# Nanobody mutations against an HTH LytTR-type domain-containing protein

The target is the HTH LytTR-type domain-containing protein from Vagococcus, and the sequence shown may be one domain of it.

Target sequence: MNTYVKVNNHISNATIHFLKNHLYITSHQGYFKGQTISLKCQDIYYVTSTSVFGGKQICFSYENTYYTLYTQGLGMADYFERHLGL

Starting nanobody, numbered sequentially along the chain: QVQLVESGGGSVQAGGSLRLSCAASGVTSRIYQMGWFRQAPGKQREFVAAINIRLGWTYYADSVKGRFTITRDNAKNTMYLQMDSLKPEDTAVYYCNALARTPSGDSADYWGQGTQVTVSS

Here is the predicted structure of the unmutated complex.
Amino acid sequence: MNTYVKVNNHISNATIHFLKNHLYITSHQGYFKGQTISLKCQDIYYVTSTSVFGGKQICFSYENTYYTLYTQGLGMADYFERHLGL
Amino acid sequence: QVQLVESGGGSVQAGGSLRLSCAASGVTSRIYQMGWFRQAPGKQREFVAAINIRLGWTYYADSVKGRFTITRDNAKNTMYLQMDSLKPEDTAVYYCNALARTPSGDSADYWGQGTQVTVSS
């Protein structure tokens, strides 16, 4: 599913999916277009979910890098929250 | 609406062990993660360890892997941090942290008062 992701103060549109306890993020724009990062879900920590207009911001840490997933609608938020153990 | 109380801090010599406890009370049914942070004098608070309650996954900062073990007593809403092979650089105030879902579905975080751990050479 597609949404915006913030990594190290850079926001990009990305494809996000969970597979076999990994979170995959593939950027669709900028210098890193087409590159996929893989995060082990069990190494993702300090996960929070906060309501914003029209959705939620889901924030977490992985290897000292701070990530924000911007969601649209409650279905996308539920999908992320379930896989991240909220 | 969640209260956290740490205990078990103290002074030990390097190579020694301590066990910290964090008891959660109040509206505890919505807690989904608990963890430990620490802060040494003049430094920023840093992550130590956490446990995801729904999924059972544990996380450790690299500086404590293999020496510290986080566990939770399912029946008592109490989290423990077993600290073995302690080093002087582990000296800090240790804070218990909990993340819970509010009734609106938002995350809220809660912090204990901290417990001092001192490791001497």
């Amino acid at each position: 599913m597609n949404t915006y992701v913030k990594v190290n103060n850079h926001i990009s549109n990305a494809t996000i999916h969970f597979l076999k306890n990994h979170l995959y993020i593939t950027s669709h724009q900028g210098y890193f277009k087409g590159q996929t990062i893989s995060l082990k879900c069990q190494d993702i920590y300090y996960v929070t979910s906060t309501s914003v207009f029209g959705g939620k911001q889901i924030c977490f840490s992985y290897e000292n890098t701070y990530y924000t997933l911007y969601t649209q609608g409650l279905g996308m938020a539920d999908y992320f929250e379930r896989h991240l153990g909220l | 609406q969640v209260q956290l109380v740490e205990s078990g801090g103290g002074s030990v010599q390097a190579g020694g062990s301590l066990r910290l406890s964090c008891a959660a009370s109040g509206v505890t049914s919505r807690i989904y993660q608990m963890g430990w942070f620490r802060q040494a004098p003049g430094k920023q608070r840093e992550f130590v360890a956490a446990i995801n309650i729904r999924l059972g996954w544990t996380y450790y900062a690299d500086s404590v892997k293999g020496r510290f073990t986080i566990t939770r007593d399912n029946a008592k809403n109490t989290m423990y941090l077993q600290m073995d092979s302690l080093k002087p650089e582990d000296t800090a105030v240790y804070y218990c942290n909990a993340l819970a879902r509010t009734p609106s579905g938002d995350s809220a975080d809660y912090w204990g008062q901290g417990t001092q751990v001192t490791v001497s050479s």

Every structure and every binding outcome below is a computational inference, not a laboratory observation.

## Y to F at position 32

Problem: Y32 sits in CDR1 of the binder. Its side chain hydrogen-bonds to the backbone of the target's V47, and its ring rests against L86. What happens if the ring stays but the hydroxyl goes?

Solution: The candidate is predicted to bind far worse than the starting design, which remains the running best. The model finds no reliable placement for F32, so its new contacts can't be read. The lost hydroxyl, and the hydrogen bond it allowed, is the likely cause.

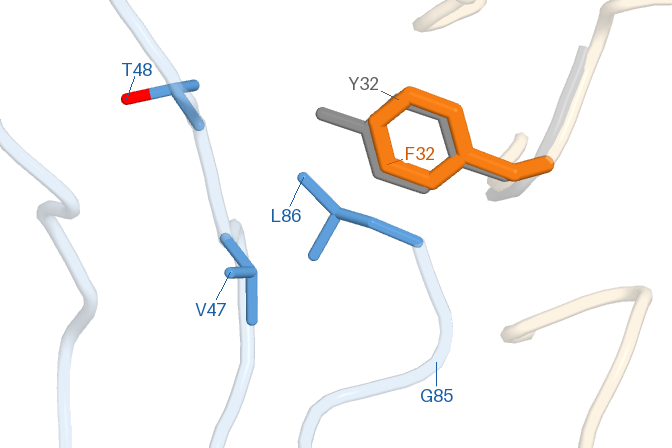
Y to F at position 32, with the old side chain in gray, the new one in orange and target residues V47, T48, G85 and L86 in blue. Only one of the repeated predictions is pictured each time, with dashes for its possible hydrogen bonds; the text goes by what most predictions agree on, which may be fewer bonds.

## I to L at position 53 and W to Y at position 57

Problem: Both residues are in CDR2. I53 has no lasting contact with the target, while W57 lies against the target's N21, C41 and Q42. Does this patch prefer a smaller aromatic ring with a hydroxyl?

Solution: This candidate outperforms the starting design in silico and becomes the running best. Y57 still covers C41 and Q42, L53 remains without a lasting contact, and the neighboring L55 now reaches the target's L84. Tyrosine's mix of ring and hydroxyl may suit a partly polar patch, but the two mutations came together and can't be credited separately.

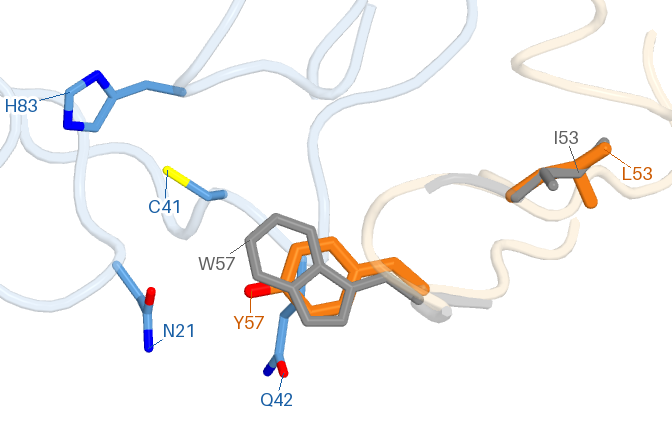
W to Y at position 57 and I to L at position 53, near target residues N21, C41, Q42 and H83.

## N to Y at position 52 and Y to F at position 59

Problem: In CDR2, N52 hydrogen-bonds through its side chain to the backbone of the target's G85, and Y59 lies against D43 and Y45. Can a large aromatic replace the small amide at 52 while 59 gives up its hydroxyl?

Solution: By the model, the candidate is much less likely to bind, and the running best stays. Y52 turns to the target's I44 and Y45, bonding to their backbone, while F59 keeps its old neighbors. Meanwhile, R54 loses G85 and L55 loses L84. The bulk of Y52 may disturb the rest of CDR2, though the pair doesn't isolate it.

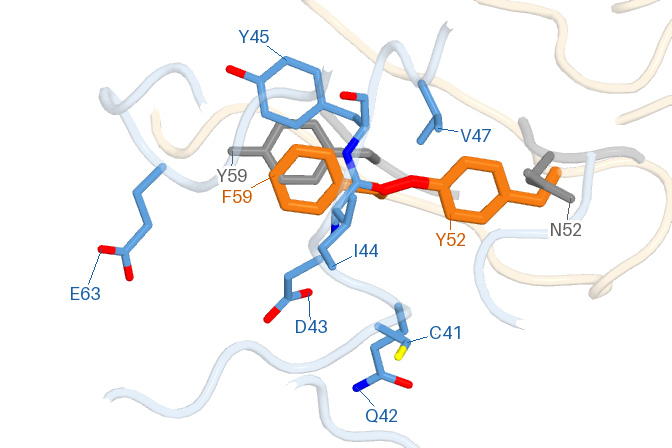
N to Y at position 52 and Y to F at position 59, near target residues C41, Q42, D43, I44, Y45, V47 and E63.

## R to V at position 101

Problem: R101, in CDR3, forms a salt bridge with the target's E81 and rests against L86, but it also sits close to K56, which carries the same charge. Is the arginine worth keeping, or would a compact, greasy valine do better?

Solution: Computed binding goes down, and the running best is unchanged. V101 makes no lasting contact with the target. The loss of the charge pairing with E81 probably outweighs any relief from K56.

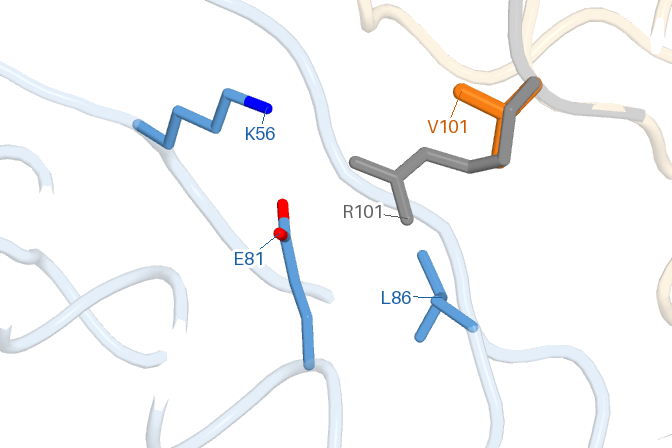
R to V at position 101, near target residues K56, E81 and L86.

## L to S at position 55 and D to N at position 106

Problem: L55 in CDR2 rests against the target's L84 and G85. D106 in CDR3 touches T50 and S51, and hydrogen-bonds to both the backbone and the side chain of S51. What if the first turns polar and the second loses its charge?

Solution: The candidate underperforms the running best in silico and is not carried forward. S55 has no lasting contact, while N106 keeps both hydrogen bonds to S51 and its contact with T50. The missing greasy contact at 55 is the more visible loss, but this pair alone can't assign the blame.

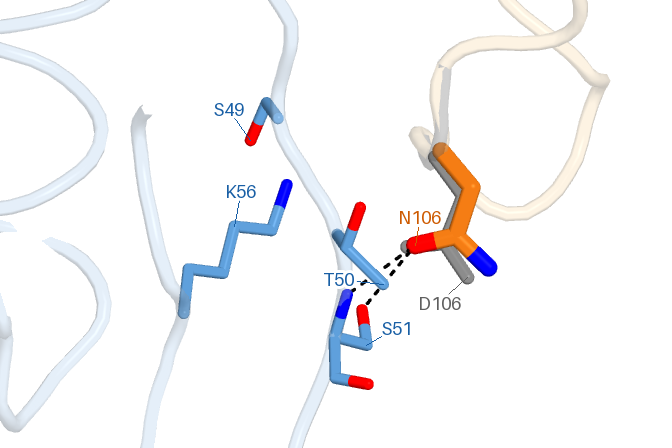
D to N at position 106, near target residues S49, T50, S51 and K56.

## L to Y at position 99

Problem: L99 in CDR3 lies against the target's Y46 and T48. Would a larger aromatic side chain serve better there?

Solution: The model predicts weaker binding, so the running best stays. Y99 touches the same two residues, and the binder's Q33 and F47 even gain contact with Y46. The contacts therefore don't explain the result; the extra bulk may simply fit less well.

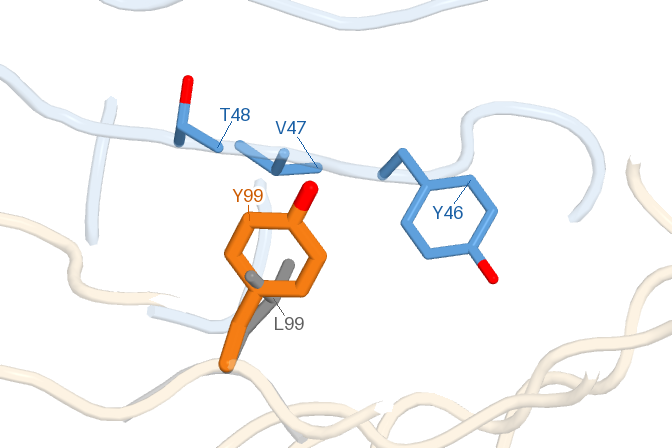
L to Y at position 99, near target residues Y46, V47 and T48.

## Y to A at position 59 and D to E at position 109

Problem: Y59 in CDR2 lies against the target's D43 and Y45. D109, near the end of CDR3, only just reaches Y46. What follows from shrinking the first side chain and lengthening the second?

Solution: This candidate is predicted to bind better and becomes the running best. Even the small A59 still meets D43 and Y45, and E109 now hydrogen-bonds to Y46, although D106 loses its packing against T50 and S51. The longer acidic side chain probably reaches Y46 more easily, but how much each mutation contributes is unresolved.

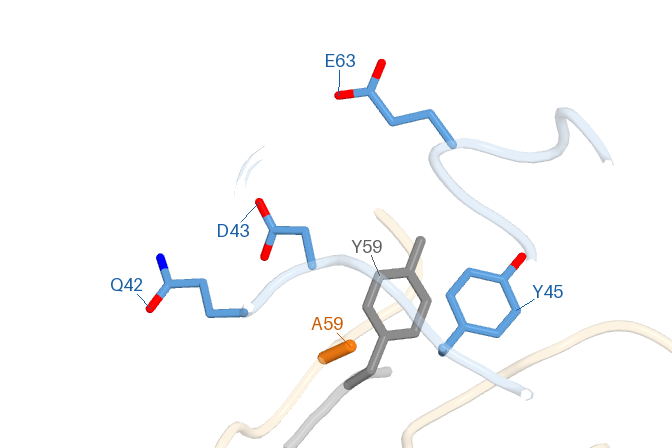
Y to A at position 59, near target residues Q42, D43, Y45 and E63.

## A to F at position 59 and S to Y at position 107

Problem: A59 touches the target's D43 and Y45. S107 in CDR3 touches T48 and hydrogen-bonds to the backbone of S49 through both its own backbone and its side chain. Is there room for an aromatic at each position?

Solution: Predicted binding weakens greatly, and the running best holds. F59 keeps the same neighbors, but Y107 retains only T48 and loses both links to S49. D106 regains T50, while Y32 loses V47 and N52 loses its contacts with L84 and G85. Tyrosine's size at 107 is a plausible cause, though F59 arrived with it.

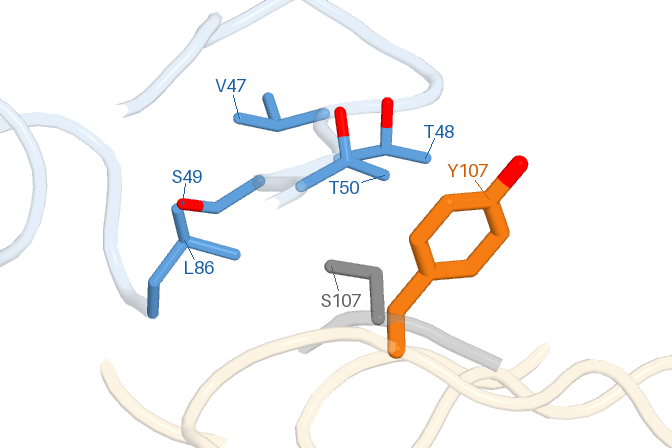
S to Y at position 107, near target residues V47, T48, S49, T50 and L86.

## Y to F at position 32 and L to V at position 55

Problem: Y32 hydrogen-bonds to the backbone of the target's V47 and rests against V47 and L86. L55 rests against L84 and G85. Does removing the hydroxyl play out differently alongside a shorter greasy side chain at 55?

Solution: The candidate is far less likely to bind, by the model, and is dropped. Neither new residue has a dependable position, so there are no contacts to interpret. The missing hydroxyl at 32 again offers a likely reason, with the share due to V55 unknown.

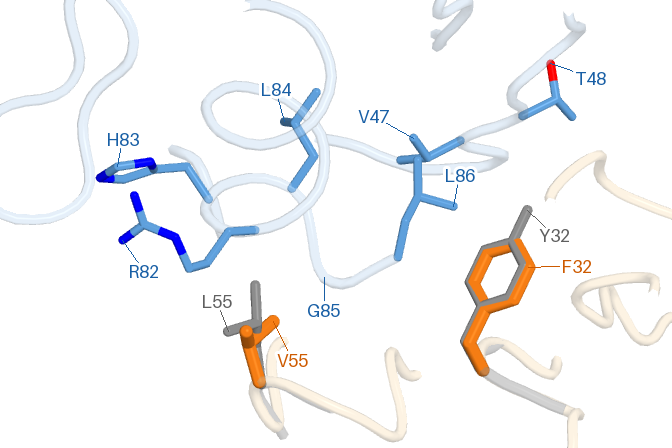
Y to F at position 32 and L to V at position 55, near target residues V47, T48, R82, H83, L84, G85 and L86.

## A to Y at position 59 and D to N at position 106

Problem: A59 touches the target's D43 and Y45, and D106 hydrogen-bonds to the backbone and side chain of S51. What does restoring the large ring at 59 do when 106 also loses its charge?

Solution: The running best keeps its place, as this candidate is predicted to bind worse. Y59 meets the same residues as alanine did, and N106 keeps both hydrogen bonds. Elsewhere, Y57 loses a hydrogen bond to the target's N21. The larger ring may crowd its surroundings without earning a new contact, but the pair leaves this open.

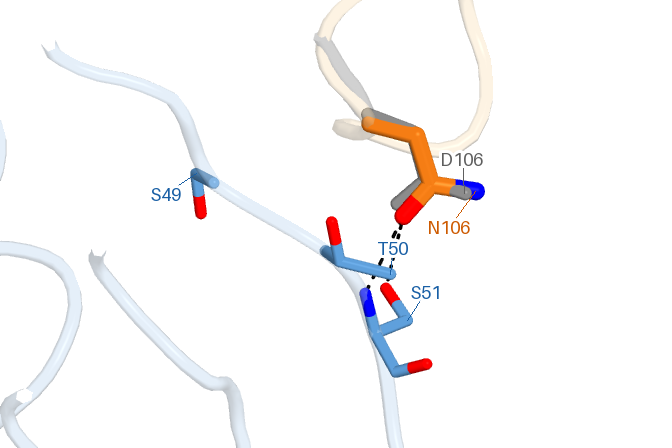
D to N at position 106, near target residues S49, T50 and S51.

## N to L at position 97

Problem: N97, at the start of CDR3, only grazes the target's Y46. Does a greasy side chain suit this spot better than a polar amide?

Solution: Computed binding goes up, and this candidate is the new running best. L97 rests firmly against Y46, and Q33 gains a hydrogen bond to the backbone of V47, while the framework residue F37 loses its contact with Y46. A greasy side chain probably pairs better with Y46's aromatic ring, and here the mutation stands alone.

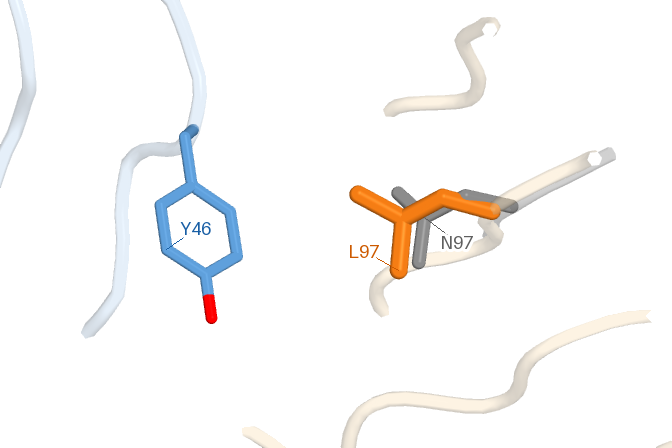
N to L at position 97, near target residue Y46.

## Y to W at position 32 and T to S at position 58

Problem: Y32 hydrogen-bonds to the backbone of the target's V47 and lies against V47 and L86. T58 in CDR2 has only a marginal contact with Q42. Can a bigger aromatic take over at 32 beside a slightly smaller residue at 58?

Solution: The candidate is predicted to weaken binding sharply, and it goes no further. W32 still covers V47 and L86 but lacks the hydrogen bond, S58 remains marginal, and N52 loses its contacts with G85. The absent hydrogen bond at 32 is again the likeliest reason, though S58 isn't ruled out.

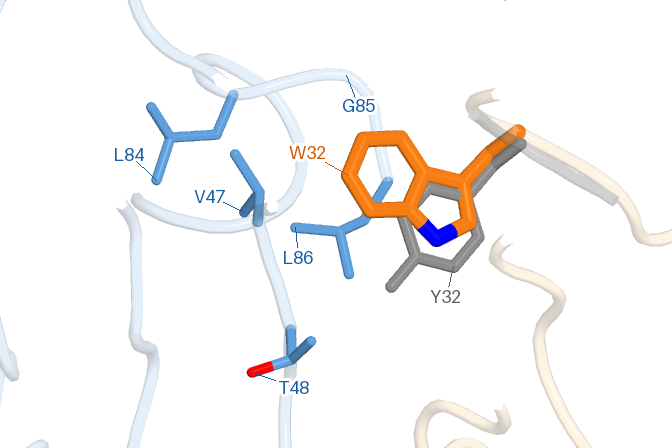
Y to W at position 32, near target residues V47, T48, L84, G85 and L86.

## Q to F at position 33 and D to N at position 106

Problem: Q33 in CDR1 hydrogen-bonds through its side chain to the backbone of the target's Y46 and V47. D106 bonds to the backbone and side chain of S51 and also touches that residue. Could an aromatic at 33 make up for the lost polar group?

Solution: This candidate underperforms in silico, leaving the running best in place. F33 moves against Y45 and makes neither hydrogen bond. N106 keeps its own bonds and touches T50, while Y32 loses its packing on V47 and N52 its bond to G85. Phenylalanine's inability to hydrogen-bond through its side chain is the probable cost.

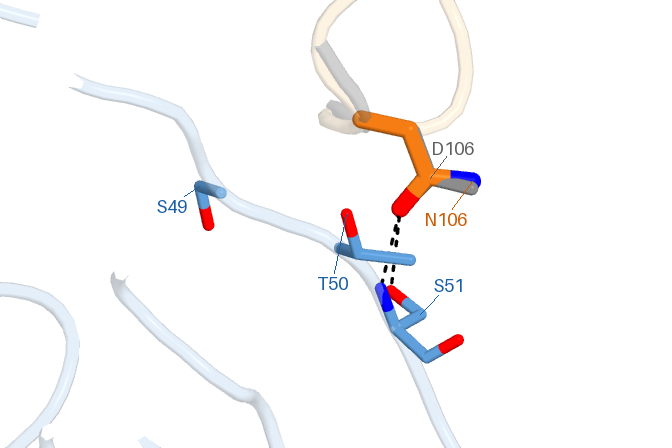
D to N at position 106, near target residues S49, T50 and S51.

## R to M at position 101 and S to N at position 107

Problem: R101 pairs with the target's E81 and rests against L86, with K56 close by. S107 touches T48 and bonds to the backbone of S49 through both backbone and side chain. Can a long, uncharged side chain replace the arginine while 107 grows slightly?

Solution: Binding is predicted to be far worse, and the running best remains. M101 keeps L86 but not the salt bridge. N107 keeps T48 and the backbone link to S49 but not the side-chain link. Y32 also loses V47, and L99 loses T48. The missing charge at 101 likely contributes, but the split between the two is unknown.

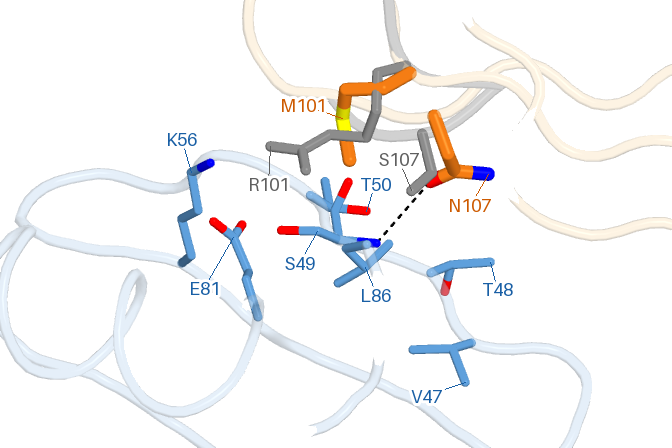
S to N at position 107 and R to M at position 101, near target residues V47, T48, S49, T50, K56, E81 and L86.

## R to Y at position 54 and R to S at position 101

Problem: R54 in CDR2 lies against the target's G85, and R101 holds the salt bridge to E81 and the contact with L86. What is the effect of replacing both arginines with uncharged residues?

Solution: The candidate is less likely to bind, by the model, and the running best stands. Y54 touches G85 and adds L86, whereas S101 has no lasting contact. Losing the charge pairing with E81 is the likelier explanation, since position 54 gives up no contact.

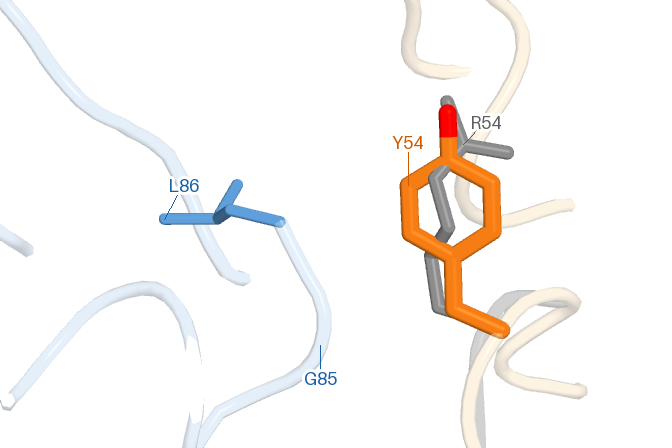
R to Y at position 54, near target residues G85 and L86.

## A to Y at position 59 and D to N at position 106, with L97 in place

Problem: This pair has appeared before, but the running best now carries L97. Here A59 touches only the target's D43, and D106 still bonds to and touches S51. Does the new background change the answer?

Solution: It doesn't: computed binding goes down once more, and the running best is kept. Y59 gains Y45 and N106 holds its hydrogen bonds, but Q33 loses its bond to V47 and N52 its packing on G85. The large ring may cost more nearby than it gains, if N106 isn't responsible.

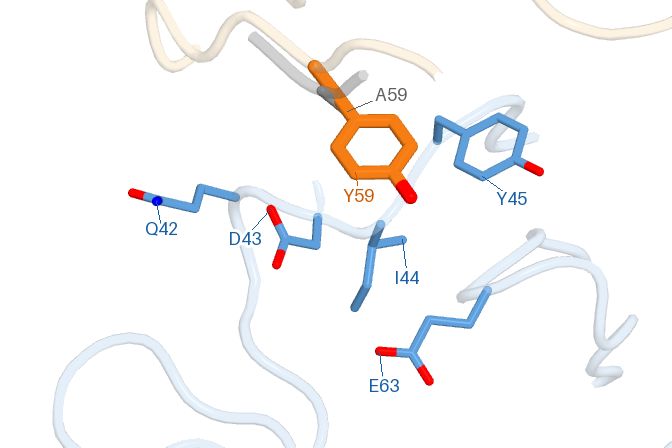
A to Y at position 59, near target residues Q42, D43, I44, Y45 and E63.

## D to N at position 106

Problem: D106 hydrogen-bonds to the backbone and side chain of the target's S51 and touches it too. On its own, does removing the negative charge matter?

Solution: Predicted binding is about the same, so the running best is retained. N106 keeps both hydrogen bonds and loses only the packing on S51. Asparagine is similar in size and also polar, which probably lets it stand in for aspartate. On this background, then, the earlier drop with Y59 points mostly to position 59.

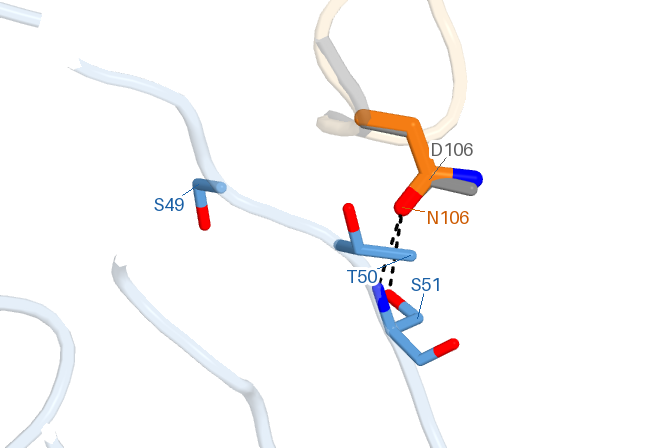
D to N at position 106, alone, near target residues S49, T50 and S51.

## L to P at position 55 and Y to N at position 57

Problem: L55 rests against the target's L84 and G85. Y57 hydrogen-bonds to N21 and covers C41 and Q42. Can CDR2 do without both of these larger side chains?

Solution: The model expects much weaker binding, and the running best is unchanged. P55 has no lasting contact, and N57 reaches only Q42, with a hydrogen bond to its backbone. A59 gains Y45, but Y32, Q33 and N52 each lose a contact. The shared loss of nonpolar surface is a reasonable explanation, without separating the two mutations.

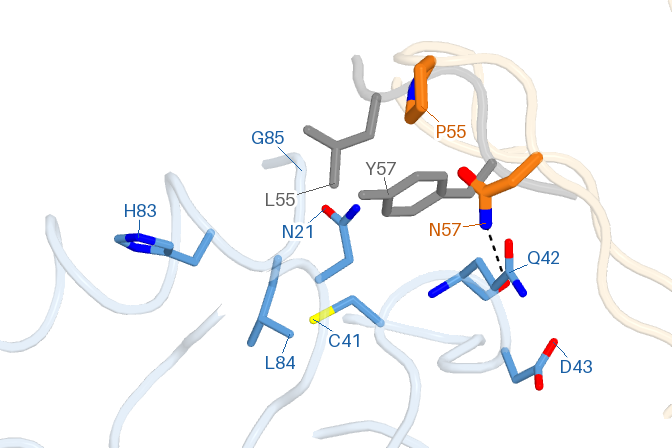
Y to N at position 57 and L to P at position 55, near target residues N21, C41, Q42, D43, H83, L84 and G85.

## Q to L at position 33 and G to D at position 56

Problem: Q33 hydrogen-bonds to the backbone of the target's Y46 and V47, while G56 in CDR2 has no lasting contact. Would a greasy side chain of similar length work at 33, with an acid added at 56?

Solution: The candidate is predicted to bind worse, and the running best stays. L33 only grazes Y46 and V47, and D56 finds no partner. N52, L99 and E109 also lose some packing. As leucine's side chain can't hydrogen-bond, the lost polar link at 33 is the likely reason, though D56 may play a part.

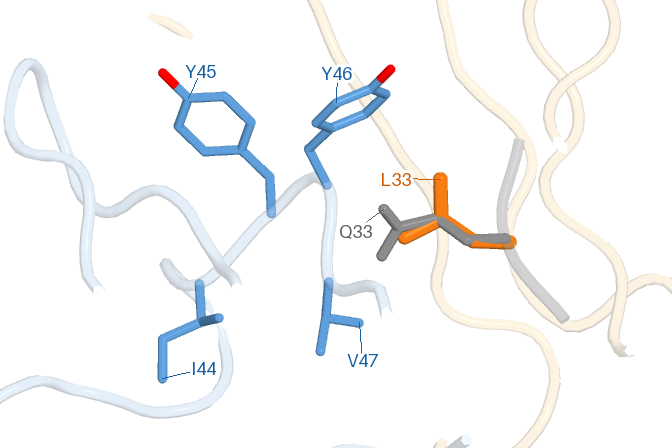
Q to L at position 33, near target residues I44, Y45, Y46 and V47.

## The overall best

The best design carries L53, Y57, A59, L97 and E109. It is predicted to bind far better than the starting design, and its modelled interface is confident.

Final nanobody sequence: QVQLVESGGGSVQAGGSLRLSCAASGVTSRIYQMGWFRQAPGKQREFVAAINLRLGYTAYADSVKGRFTITRDNAKNTMYLQMDSLKPEDTAVYYCLALARTPSGDSAEYWGQGTQVTVSS

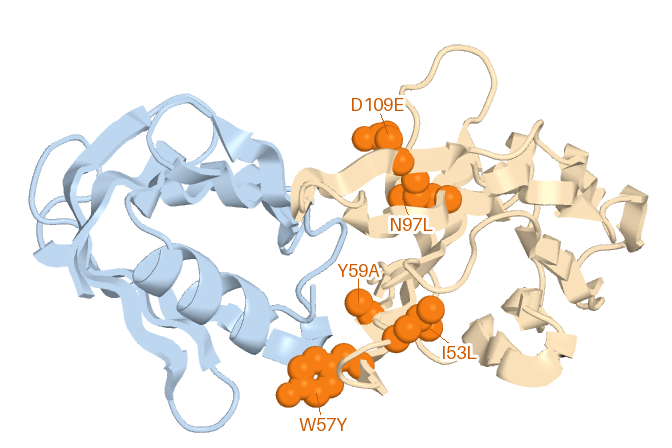
The whole final complex, with the target in pale blue, the binder in pale orange and the side chains that differ from the start as orange spheres.

## What this target wants from a binder

The predictions favor a tyrosine at 32, with both a ring for the target's V47 and L86 and a hydroxyl for V47's backbone. Phenylalanine alone fails badly, and tryptophan does too in a pair. Position 33 favors a side chain that can hydrogen-bond to the backbone of Y46 and V47; both greasy replacements fare worse, each with a partner mutation.

In CDR3, position 101 favors a positive charge facing E81. Valine alone is worse, and methionine and serine agree in pairs. Leucine is favored at 97 and 99, against Y46: each was tested alone, over asparagine and tyrosine respectively. Position 107 seems to want a small serine beside S49, though both replacements came in pairs. At 106, aspartate and asparagine look interchangeable, so a polar group matters more than its charge.

In CDR2, leucine at 55 looks valuable against L84 and G85, and asparagine at 52 appears better than tyrosine, but only pairs support either view. Tyrosine at 57 and glutamate at 109 arrived in improved pairs, so their own shares are uncertain. At 59, small alanine seems preferable to a large aromatic.

What to avoid, then, is stripping polar groups that meet the target's backbone, removing the charge opposite E81, or adding bulk where a small residue already fits.